An aspartate set in a helix marks one side of the binding site on the target, a DUF5659 domain-containing protein from the Patescibacteria group. The site continues across several strands to a loop near the N-terminus. The binder is an antibody Fv, numbered sequentially along each chain. None of these antibodies has been made or assayed, and all structures and binding effects are predictions.

Target: MKNEIQAHEGFYGTSDLALAAVISLSSPILIVDKRNPRRAEFYFRQDADLDRLVDEYWKGQLKVEPQQYFNQLRIVKARLYGEE

Starting antibody: VH: EVKLVESGGDLVKPGGSLKLSCAASGFIFSVSSMSWVRQTPDKRLEWVATIRSGDGTTYYPDSVKGRFTISRDNAKNTLYLQMSSLKSEDTAMYYCARRGYDSDKPASYWGQGTTVTVSS VL: DIELTQSPSSLTVTAGEKVTMSCKSSQSLYLKQLGIYLLTWYQQKPGQPPKLLIYWASNRASGVPDRFTGSGSGRDFTLTISSVQAEDLAVYYCQNRVSKPPTFGAGTKLELK

The two are predicted to dock like this:
């Protein structure tokens, strides 16, 4: 049986594509968990920079360069749907 | 400095209820997954509840499922464990724990614990 | 469910000796996507909460002395203390990080003569 990553392993997981795109501007996507096809989850290594970024995102205070963000969202969707 | 302080441990009778608290500071609580871990008198360790940041997903082992509820108040930086239908085998030191990081390395932070004793 | 068997249950040694203790898992703890083993070692000194010692089978946590070495693969893991110091008196627990939630071995108690 293949072992799977879990939230308690010190990684940050999210099914929010916008948040996953923003995090992936500065941190690599480590795992895409597609076990639930309606709710894929993206995992990242958690550190102080990630925590600050996520906190700013939820507070509505995060700013990104629009073209860089748009391109990254395209990459995140490609990881979700294979080579799209 | 990461700081976790548990409270609310007490002596209770079987079938009773108890709510534990963990005051947290020194990190961004709202983004952190948090856990309760217990150590029984025979020194065995058991992870008894976890709550994720973000969507608040919880999970429990079968030994406490349906009896224990983990919750959090992000505005107060406080983690809770509501325990009900307590049994003698729930007697333990209860730790609040956080998986985090030290720079870019995985780290684990534990409080000093609070003691729950379930006896007649 | 994944069972962890730690052996021996206790060790009594002289300061400066090399100590090796074992943790055997009923199933592989390998996470292929990241090339790591989801096995953790904790040290618990008397009167203290557990402290992270080794993560991913072989990586020392911050502040852990070089005399502590984690090794092994698949289902068989060891913790080695190359030259035991007085401050190393503790119970050592392995933990599988594959289970939901994670589970611990029963521990190996290290004592000095």
């Amino acid at each position: 049986m293949k072992n799977e990553i879990q939230a308690h392993e010190g990684f940050y997981g999210t099914s929010d594509l916008a948040l996953a795109a923003v995090i992936s501007l500065s941190s690599p996507i480590l795992i895409v968990d597609k076990r639930n096809p309606r709710r894929a989850e993206f995992y990242f290594r958690q550190d102080a920079d990630l925590d600050r970024l996520v906190d700013e995102y939820w507070k509505g205070q995060l700013k990104v360069e629009p073209q860089q963000y748009f391109n990254q969202l395209r990459i995140v969707k490609a990881r979700l749907y294979g080579e799209e | 400095e990461v700081k976790l302080v548990e409270s609310g441990g007490d002596l209770v009778k079987p079938g009773g209820s108890l709510k534990l608290s963990c005051a947290a500071s020194g990190f961004i609580f709202s983004v952190s997954s948090m856990s309760w871990v217990r150590q029984t008198p025979d020194k065995r360790l058991e992870w008894v509840a976890t709550i994720r940041s973000g969507d608040g997903t919880t999970y429990y082992p079968d030994s406490v499922k349906g009896r224990f509820t983990i919750s959090r108040d992000n505005a107060k930086n406080t983690l809770y464990l509501q325990m009900s239908s307590l049994k003698s085998e729930d007697t333990a030191m209860y730790y609040c724990a956080r998986r985090g990081y030290d720079s870019d390395k995985p780290a684990s932070y534990w409080g000093q614990g609070t003691t729950v004793t379930v006896s007649s | 469910d994944i069972e962890l068997t730690q052996s021996p249950s206790s060790l009594t040694v002289t300061a400066g000796e090399k100590v090796t203790m074992s943790c055997k898992s009923s199933q592989s703890l390998y996470l292929k996507q990241l090339g790591i083993y989801l096995l953790t070692w904790y040290q618990q000194k008397p009167g203290q909460p557990p402290k992270l010692l080794i993560y991913w089978a072989s990586n020392r946590a911050s502040g852990v002395p070089d005399r502590f070495t984690g090794s092994g693969s698949g289902r068989d893991f060891t913790l080695t203390i190359s030259s035991v110091q007085a401050e190393d008196l503790a119970v050592y627990y392995c933990q599988n990080r594959v289970s939901k939630p994670p589970t611990f071995g029963a521990g190996t108690k290290l004592e000095l003569k």

That aspartate, target Asp51, initially forms a salt bridge with heavy-chain Arg98 and is flanked by heavy-chain Ile28, Val31 and Tyr101. The light chain lies along the N-terminal loop and reaches the strands. Each round mutates the working design, the best so far, and is judged against it.

The first round combines heavy-chain Val31→Lys with light-chain Pro102→Leu, and predicted affinity falls sharply. Valine had nestled among target Tyr12, Asp51, Val54 and Asp55, while proline rested on target His8. The variant has no reliable pose, so it is only an inference that lysine is too long for that niche, despite the nearby acids.

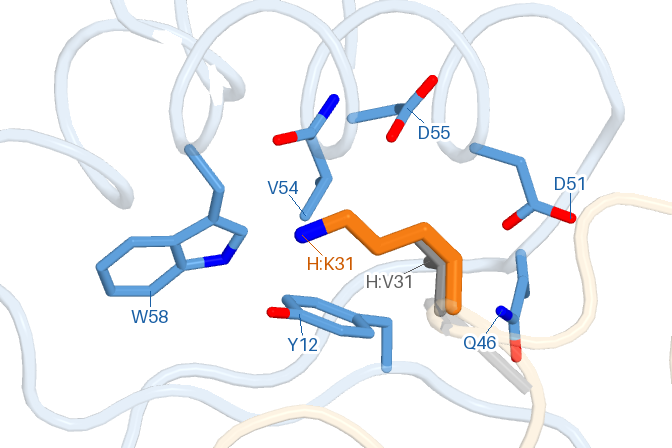
Heavy-chain Val31→Lys overlaid on the earlier pose near target Tyr12, Asp51, Val54 and Asp55, with the old side chain gray, the new one orange and target residues blue. Dashes in these pictures mark polar contacts in a single prediction; the text follows the consensus of the predictions, so the two can differ.

Light-chain Leu34→Lys and Arg97→Gly are predicted to destabilize the complex severely. Leucine had covered the hydrophobic patch of target Phe11, Leu30 and Ile31, and arginine had paired with target Glu9. No dependable pose emerges, but a charge on that patch and the loss of a partner for the glutamate could both be costly.

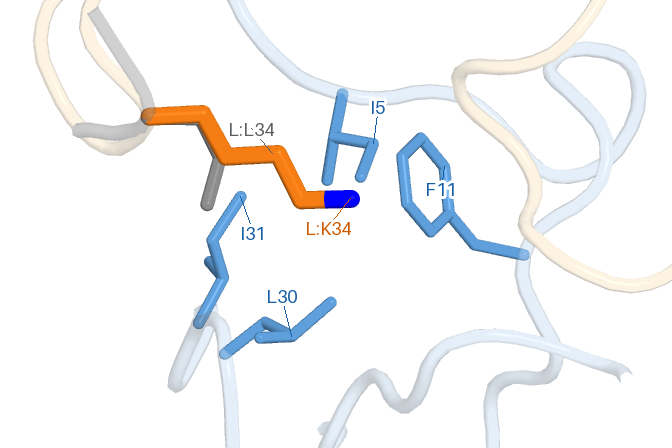
Light-chain Leu34→Lys overlaid on the earlier pose near target Phe11, Leu30 and Ile31.

With heavy-chain Thr57→Glu and light-chain Arg97→Ser, computed binding goes up. Serine trades the salt bridge to target Glu9 for a hydrogen bond, and its backbone bonds to target Gln6. A small polar group may suffice because heavy-chain Arg99 also pairs with Glu9. Heavy-chain position 57 makes no steady contact before or after, though its contribution cannot be excluded. Both mutations enter the working design.

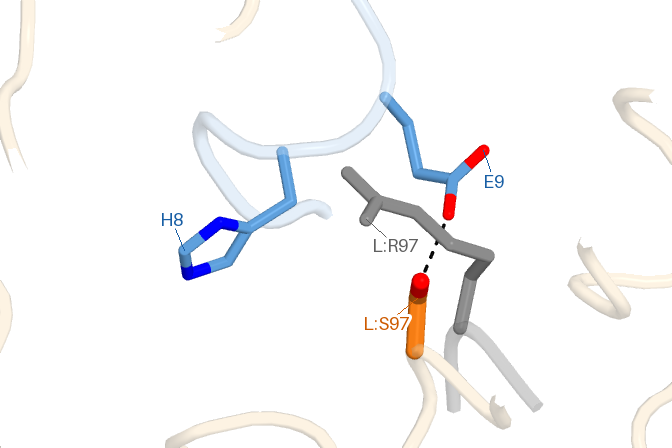
Light-chain Arg97→Ser beside target His8 and Glu9.

Next come heavy-chain Tyr101→Lys and light-chain Tyr30→Ser and Lys100→Thr, for which predicted affinity is far lower. The heavy-chain tyrosine had lain against target Gln46, Asp47, Ala48 and Asp51, whereas lysine only grazes target Glu9. Light-chain position 30 loses its backbone bond to target Asn3, threonine meets target Lys2, and the pose shifts. A flexible chain probably replaces the broad heavy-chain ring poorly.

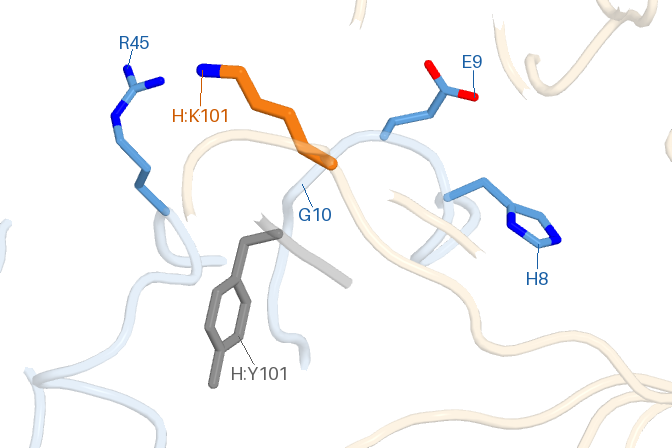
Heavy-chain Tyr101→Lys near target Glu9, Gly10 and Arg45, with the old binder overlaid on the new pose.

Heavy-chain Ser30→Tyr, Val31→Arg and Arg99→Leu send computed binding steeply down. The mutations add bulk beside the target helix and remove the charge that paired with target Glu9. Either crowding or the missing salt bridge could be responsible, and the pose is too uncertain to say more.

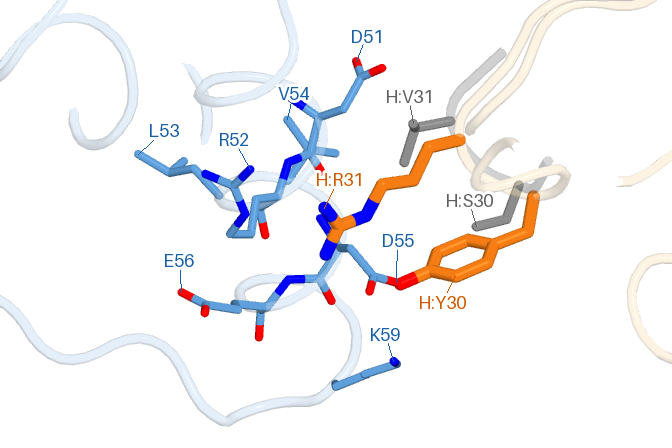
Heavy-chain Val31→Arg and Ser30→Tyr overlaid on the earlier pose near target Asp51, Val54 and Asp55.

Heavy-chain Gly54→Glu and Tyr101→Phe are predicted to stabilize the complex. Where glycine made no steady contact, glutamate lies against target Tyr12 and hydrogen-bonds to the backbone of target Gly13. Phenylalanine gives up the bond to target Asp51 but settles against target Gly10, Phe11, Arg45 and Asp47, with a backbone-to-backbone bond to Gln46. The added reach and the reseated ring may both help, and both are kept.

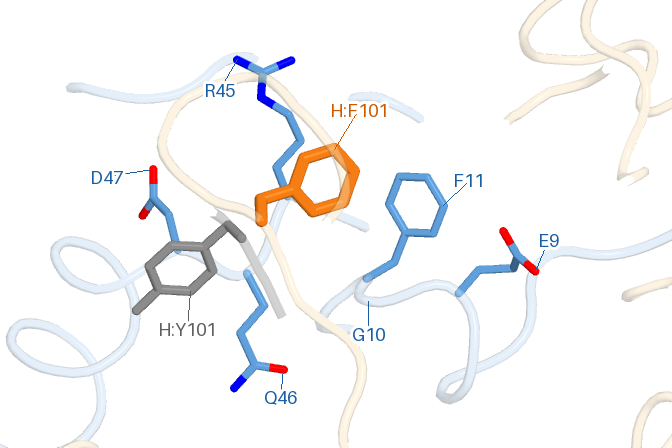
Heavy-chain Tyr101→Phe among target Gly10, Phe11, Arg45 and Gln46, with the old binder overlaid on the new pose.

Predicted affinity decreases greatly with heavy-chain Phe101→Asn and light-chain Gln33→Trp. Asparagine hydrogen-bonds to target Arg45 and the Gln46 backbone but no longer covers Gly10 or Phe11. Tryptophan adds target Ile5 and Tyr43 to an existing contact with Ile31, while neighboring light-chain bonds to target Asn3 disappear. The new contacts apparently cannot repay the loss of the heavy-chain ring.

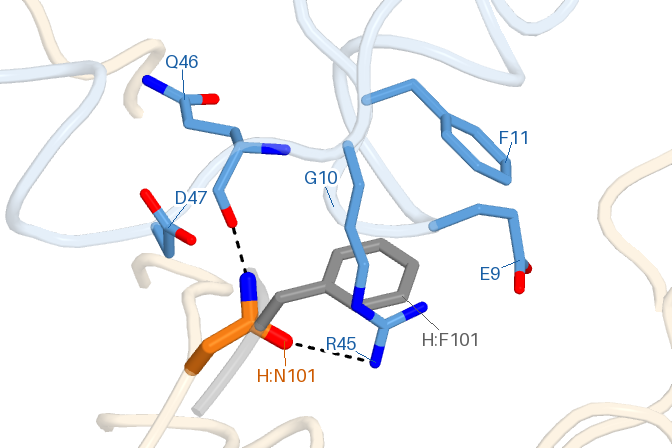
Heavy-chain Phe101→Asn near target Phe11, Arg45, Gln46 and Asp47.

Pairing heavy-chain Arg98→Asn with light-chain Lys100→Arg also leaves predicted affinity much lower. The salt bridge to target Asp51 vanishes, and heavy-chain Phe101 loses its packing on target Phe11 and Arg45. The new arginine moves from target Gln6 to an ion pair with Glu4, which seems a poor substitute for the one at the helix.

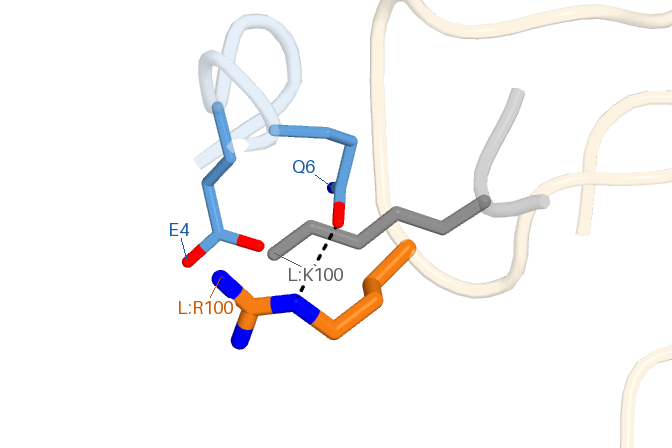
Light-chain Lys100→Arg near target Glu4 and Gln6.

Light-chain Tyr37→Asn and Lys100→Leu leave computed binding essentially unchanged. Position 37 has no steady contact in either form, and leucine only brushes target Glu4 and His8 where lysine had rested on Gln6. Light-chain backbone bonds to target Asn3 also lapse, suggesting that this edge of the interface is forgiving. The working design stays as it is.

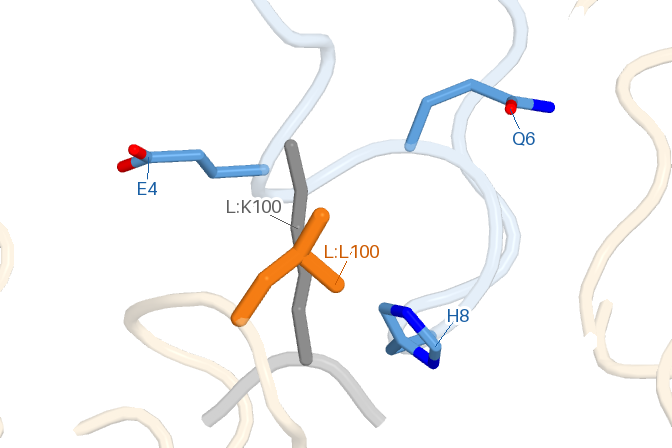
Light-chain Lys100→Leu near target Glu4, Gln6 and His8.

For light-chain Leu29→Trp and Leu34→Tyr, predicted affinity decreases. Tryptophan finds no steady partner, and tyrosine retains target Ile31 but loses Phe11 and Leu30. A branched aliphatic side chain probably fits this patch better than a rigid ring with a polar tip.

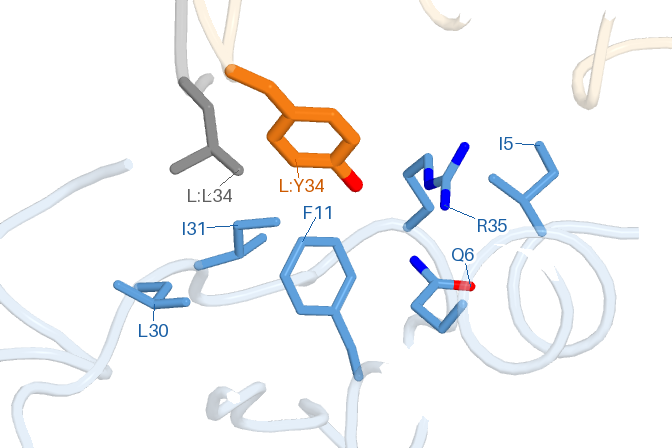
Light-chain Leu34→Tyr beside target Phe11, Leu30 and Ile31.

The heavy-chain trio Ser30→Arg, Val31→His and Phe101→Gln is predicted to destabilize the complex strongly. Arginine merely grazes target Trp58. Histidine reaches that tryptophan too, but gives up target Tyr12, Asp51 and the Gln46 backbone bond. Glutamine touches only target Gln46 and Asp47, and the salt bridge from heavy-chain Arg98 to Asp51 breaks. Several neighboring supports seem to loosen together.

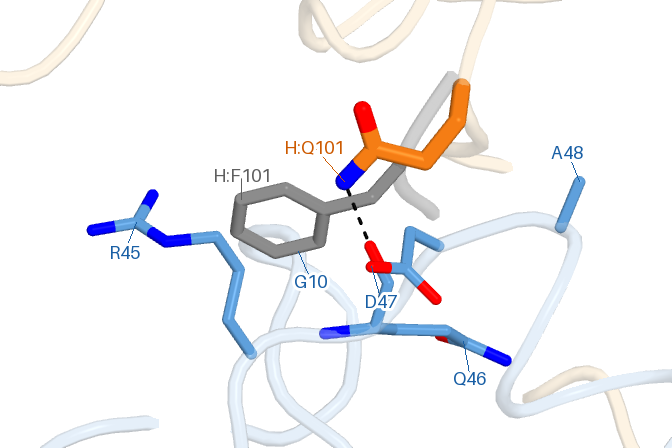
Heavy-chain Phe101→Gln near target Arg45, Gln46 and Asp47, with the old binder overlaid on the new pose.

Computed binding goes far down with heavy-chain Glu54→Asp and light-chain Leu34→His. The shorter acid leaves target Tyr12 and Gly13 to bond with Thr14 and the Ser15 backbone. Histidine bonds to the backbone of target Val32 but abandons Phe11 and Leu30, and the pose shifts. These polar contacts appear not to make up for the lost packing.

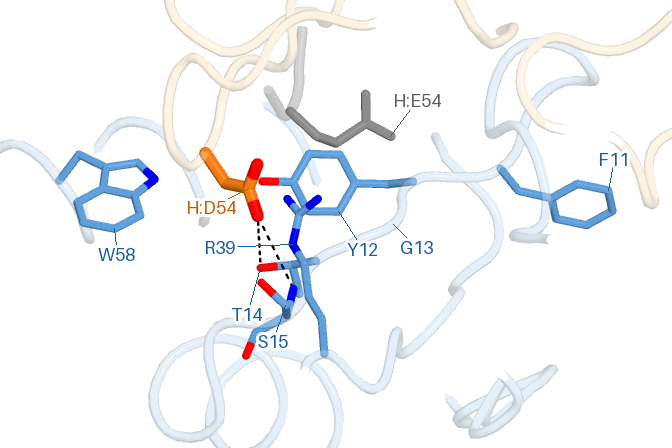
Heavy-chain Glu54→Asp near target Tyr12, Gly13, Thr14 and Ser15.

With heavy-chain Ser32→Asn, Gly100→Thr and Phe101→His, predicted affinity is higher. Asparagine hydrogen-bonds to target Asp51 and threonine to the backbone of target Gln46, where their predecessors made only glancing contact. Histidine preserves ring packing on target Gly10, Phe11 and Arg45 while adding bonds to the Gly10 and Gln46 backbones. The gain plausibly comes from adding polar partners without surrendering the ring, although no single mutation can be credited. All three are carried forward.

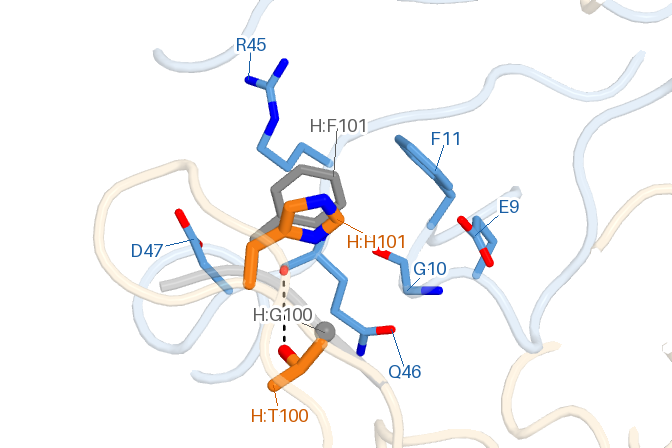
Heavy-chain Phe101→His and Gly100→Thr among target Gly10, Phe11, Arg45 and Gln46.

Heavy-chain Asp104→Asn and light-chain Lys100→Thr make little difference to predicted affinity. Asparagine hydrogen-bonds to target Arg45, which aspartate had only skimmed, and threonine exchanges target Gln6 for a bond to Glu4. Losses elsewhere, including heavy-chain Arg52 against target Ala7, may offset these gains. Neither mutation is retained.

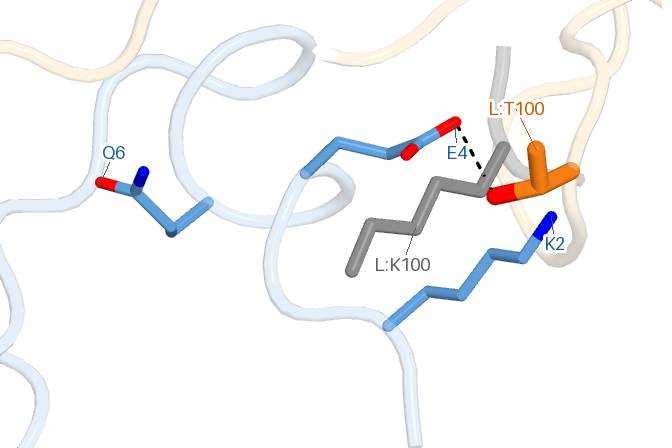
Light-chain Lys100→Thr near target Lys2, Glu4 and Gln6.

When heavy-chain Arg98→Asn accompanies heavy-chain Thr100→Asn, computed binding goes down. The asparagine at 100 trades the bond to target Gln46 for bonds to Asp51 and the Asp47 backbone, but the one at 98 has no steady partner. A neutral donor apparently does not replace a positive charge at Asp51.

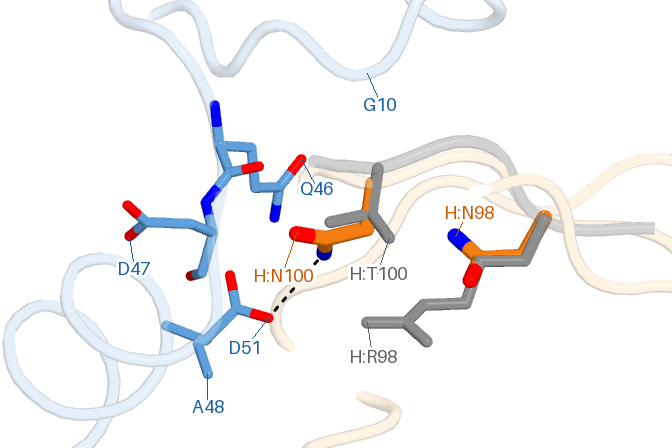
Heavy-chain Thr100→Asn and Arg98→Asn near target Gln46, Asp47 and Asp51.

Light-chain Gln95→Phe, Ser97→Arg and Pro102→Ile are predicted to destabilize the complex. Arginine regains its salt bridge to target Glu9, which phenylalanine, like glutamine, hardly reaches. Isoleucine loses proline's contact with target His8, and heavy-chain Arg98 parts from target Asp51. Extra bulk at the loop may be disturbing the fit at the helix.

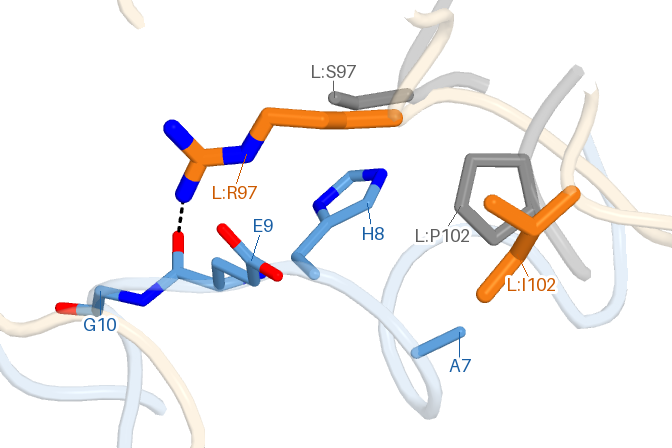
Light-chain Ser97→Arg and Pro102→Ile beside target Ala7, His8 and Glu9.

Predicted affinity is lower for heavy-chain Val31→Tyr with light-chain Val98→Thr and Lys100→Leu. Tyrosine hydrogen-bonds to target Asp55 but loses Tyr12 and Asp51, and the heavy-chain Arg98 salt bridge breaks. Threonine leaves target Asn3, while leucine lies against Glu4. Since that leucine was tolerated earlier, suspicion falls on the valine replacements, particularly the large ring beside the helix.

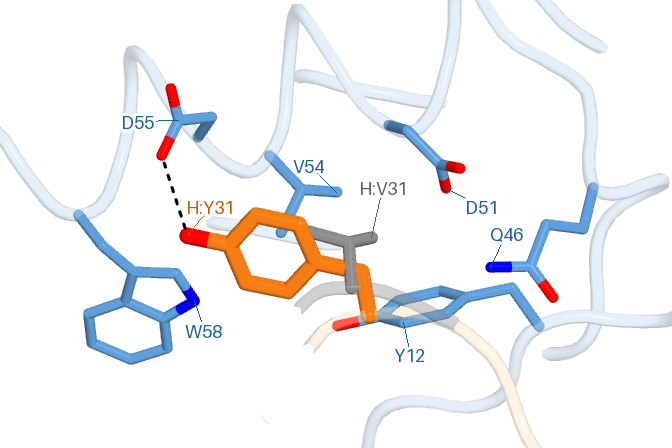
Heavy-chain Val31→Tyr near target Tyr12, Asp51, Val54 and Asp55.

Light-chain Gln95→Arg and Ser97→Lys decrease predicted affinity. Arginine scarcely contacts target Glu9, while lysine forms a salt bridge with it but loses serine's backbone bond to target His8. The pose shifts, and heavy-chain Arg99 and Arg98 lose their salt bridges to Glu9 and Asp51, respectively. The added cations may be competing for an acid that already has a partner.

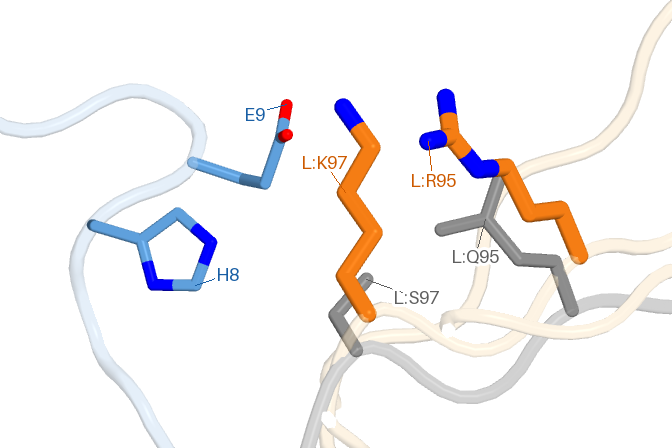
Light-chain Ser97→Lys and Gln95→Arg beside target His8 and Glu9.

The best design overall carries heavy-chain Ser32→Asn, Gly54→Glu, Thr57→Glu, Gly100→Thr and Tyr101→His, together with light-chain Arg97→Ser. Its predicted affinity is far higher than that of the starting antibody, and its interface is modelled with confidence.

Final antibody: VH: EVKLVESGGDLVKPGGSLKLSCAASGFIFSVNSMSWVRQTPDKRLEWVATIRSEDGETYYPDSVKGRFTISRDNAKNTLYLQMSSLKSEDTAMYYCARRTHDSDKPASYWGQGTTVTVSS VL: DIELTQSPSSLTVTAGEKVTMSCKSSQSLYLKQLGIYLLTWYQQKPGQPPKLLIYWASNRASGVPDRFTGSGSGRDFTLTISSVQAEDLAVYYCQNSVSKPPTFGAGTKLELK

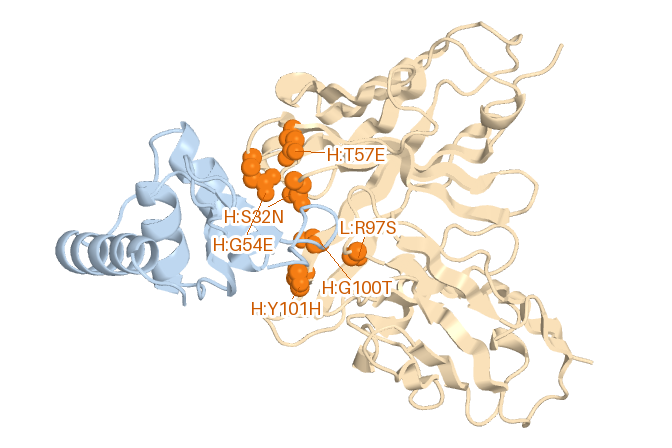
The final complex, with the target pale blue, the binder pale orange and side chains that differ from the start shown as orange spheres.

Because mutations were always made in combination, the preferences of single positions remain inferences. At the target helix, the predictions favor a positive charge for Asp51, supplied by heavy-chain Arg98, with a neutral donor at heavy-chain 32 and a compact valine at heavy-chain 31. Against target Gly10, Phe11 and Arg45 they favor a ring at heavy-chain 101, ideally one that can also bond to backbone, as histidine does. Threonine at heavy-chain 100 suits the target Gln46 backbone, and glutamate at heavy-chain 54 has the length to cover target Tyr12 and reach Gly13.

The target patch of Phe11, Leu30 and Ile31 is best served by leucine at light-chain 34. Target Glu9 appears content with heavy-chain Arg99 and a small hydroxyl at light-chain 97, while light-chain 100 tolerates leucine or threonine. The predictions disfavor bulk at heavy-chain 31, flexible or amide side chains at heavy-chain 101, polar groups on the hydrophobic patch, extra cations around Glu9, and new contacts gained at the expense of the Asp51 salt bridge.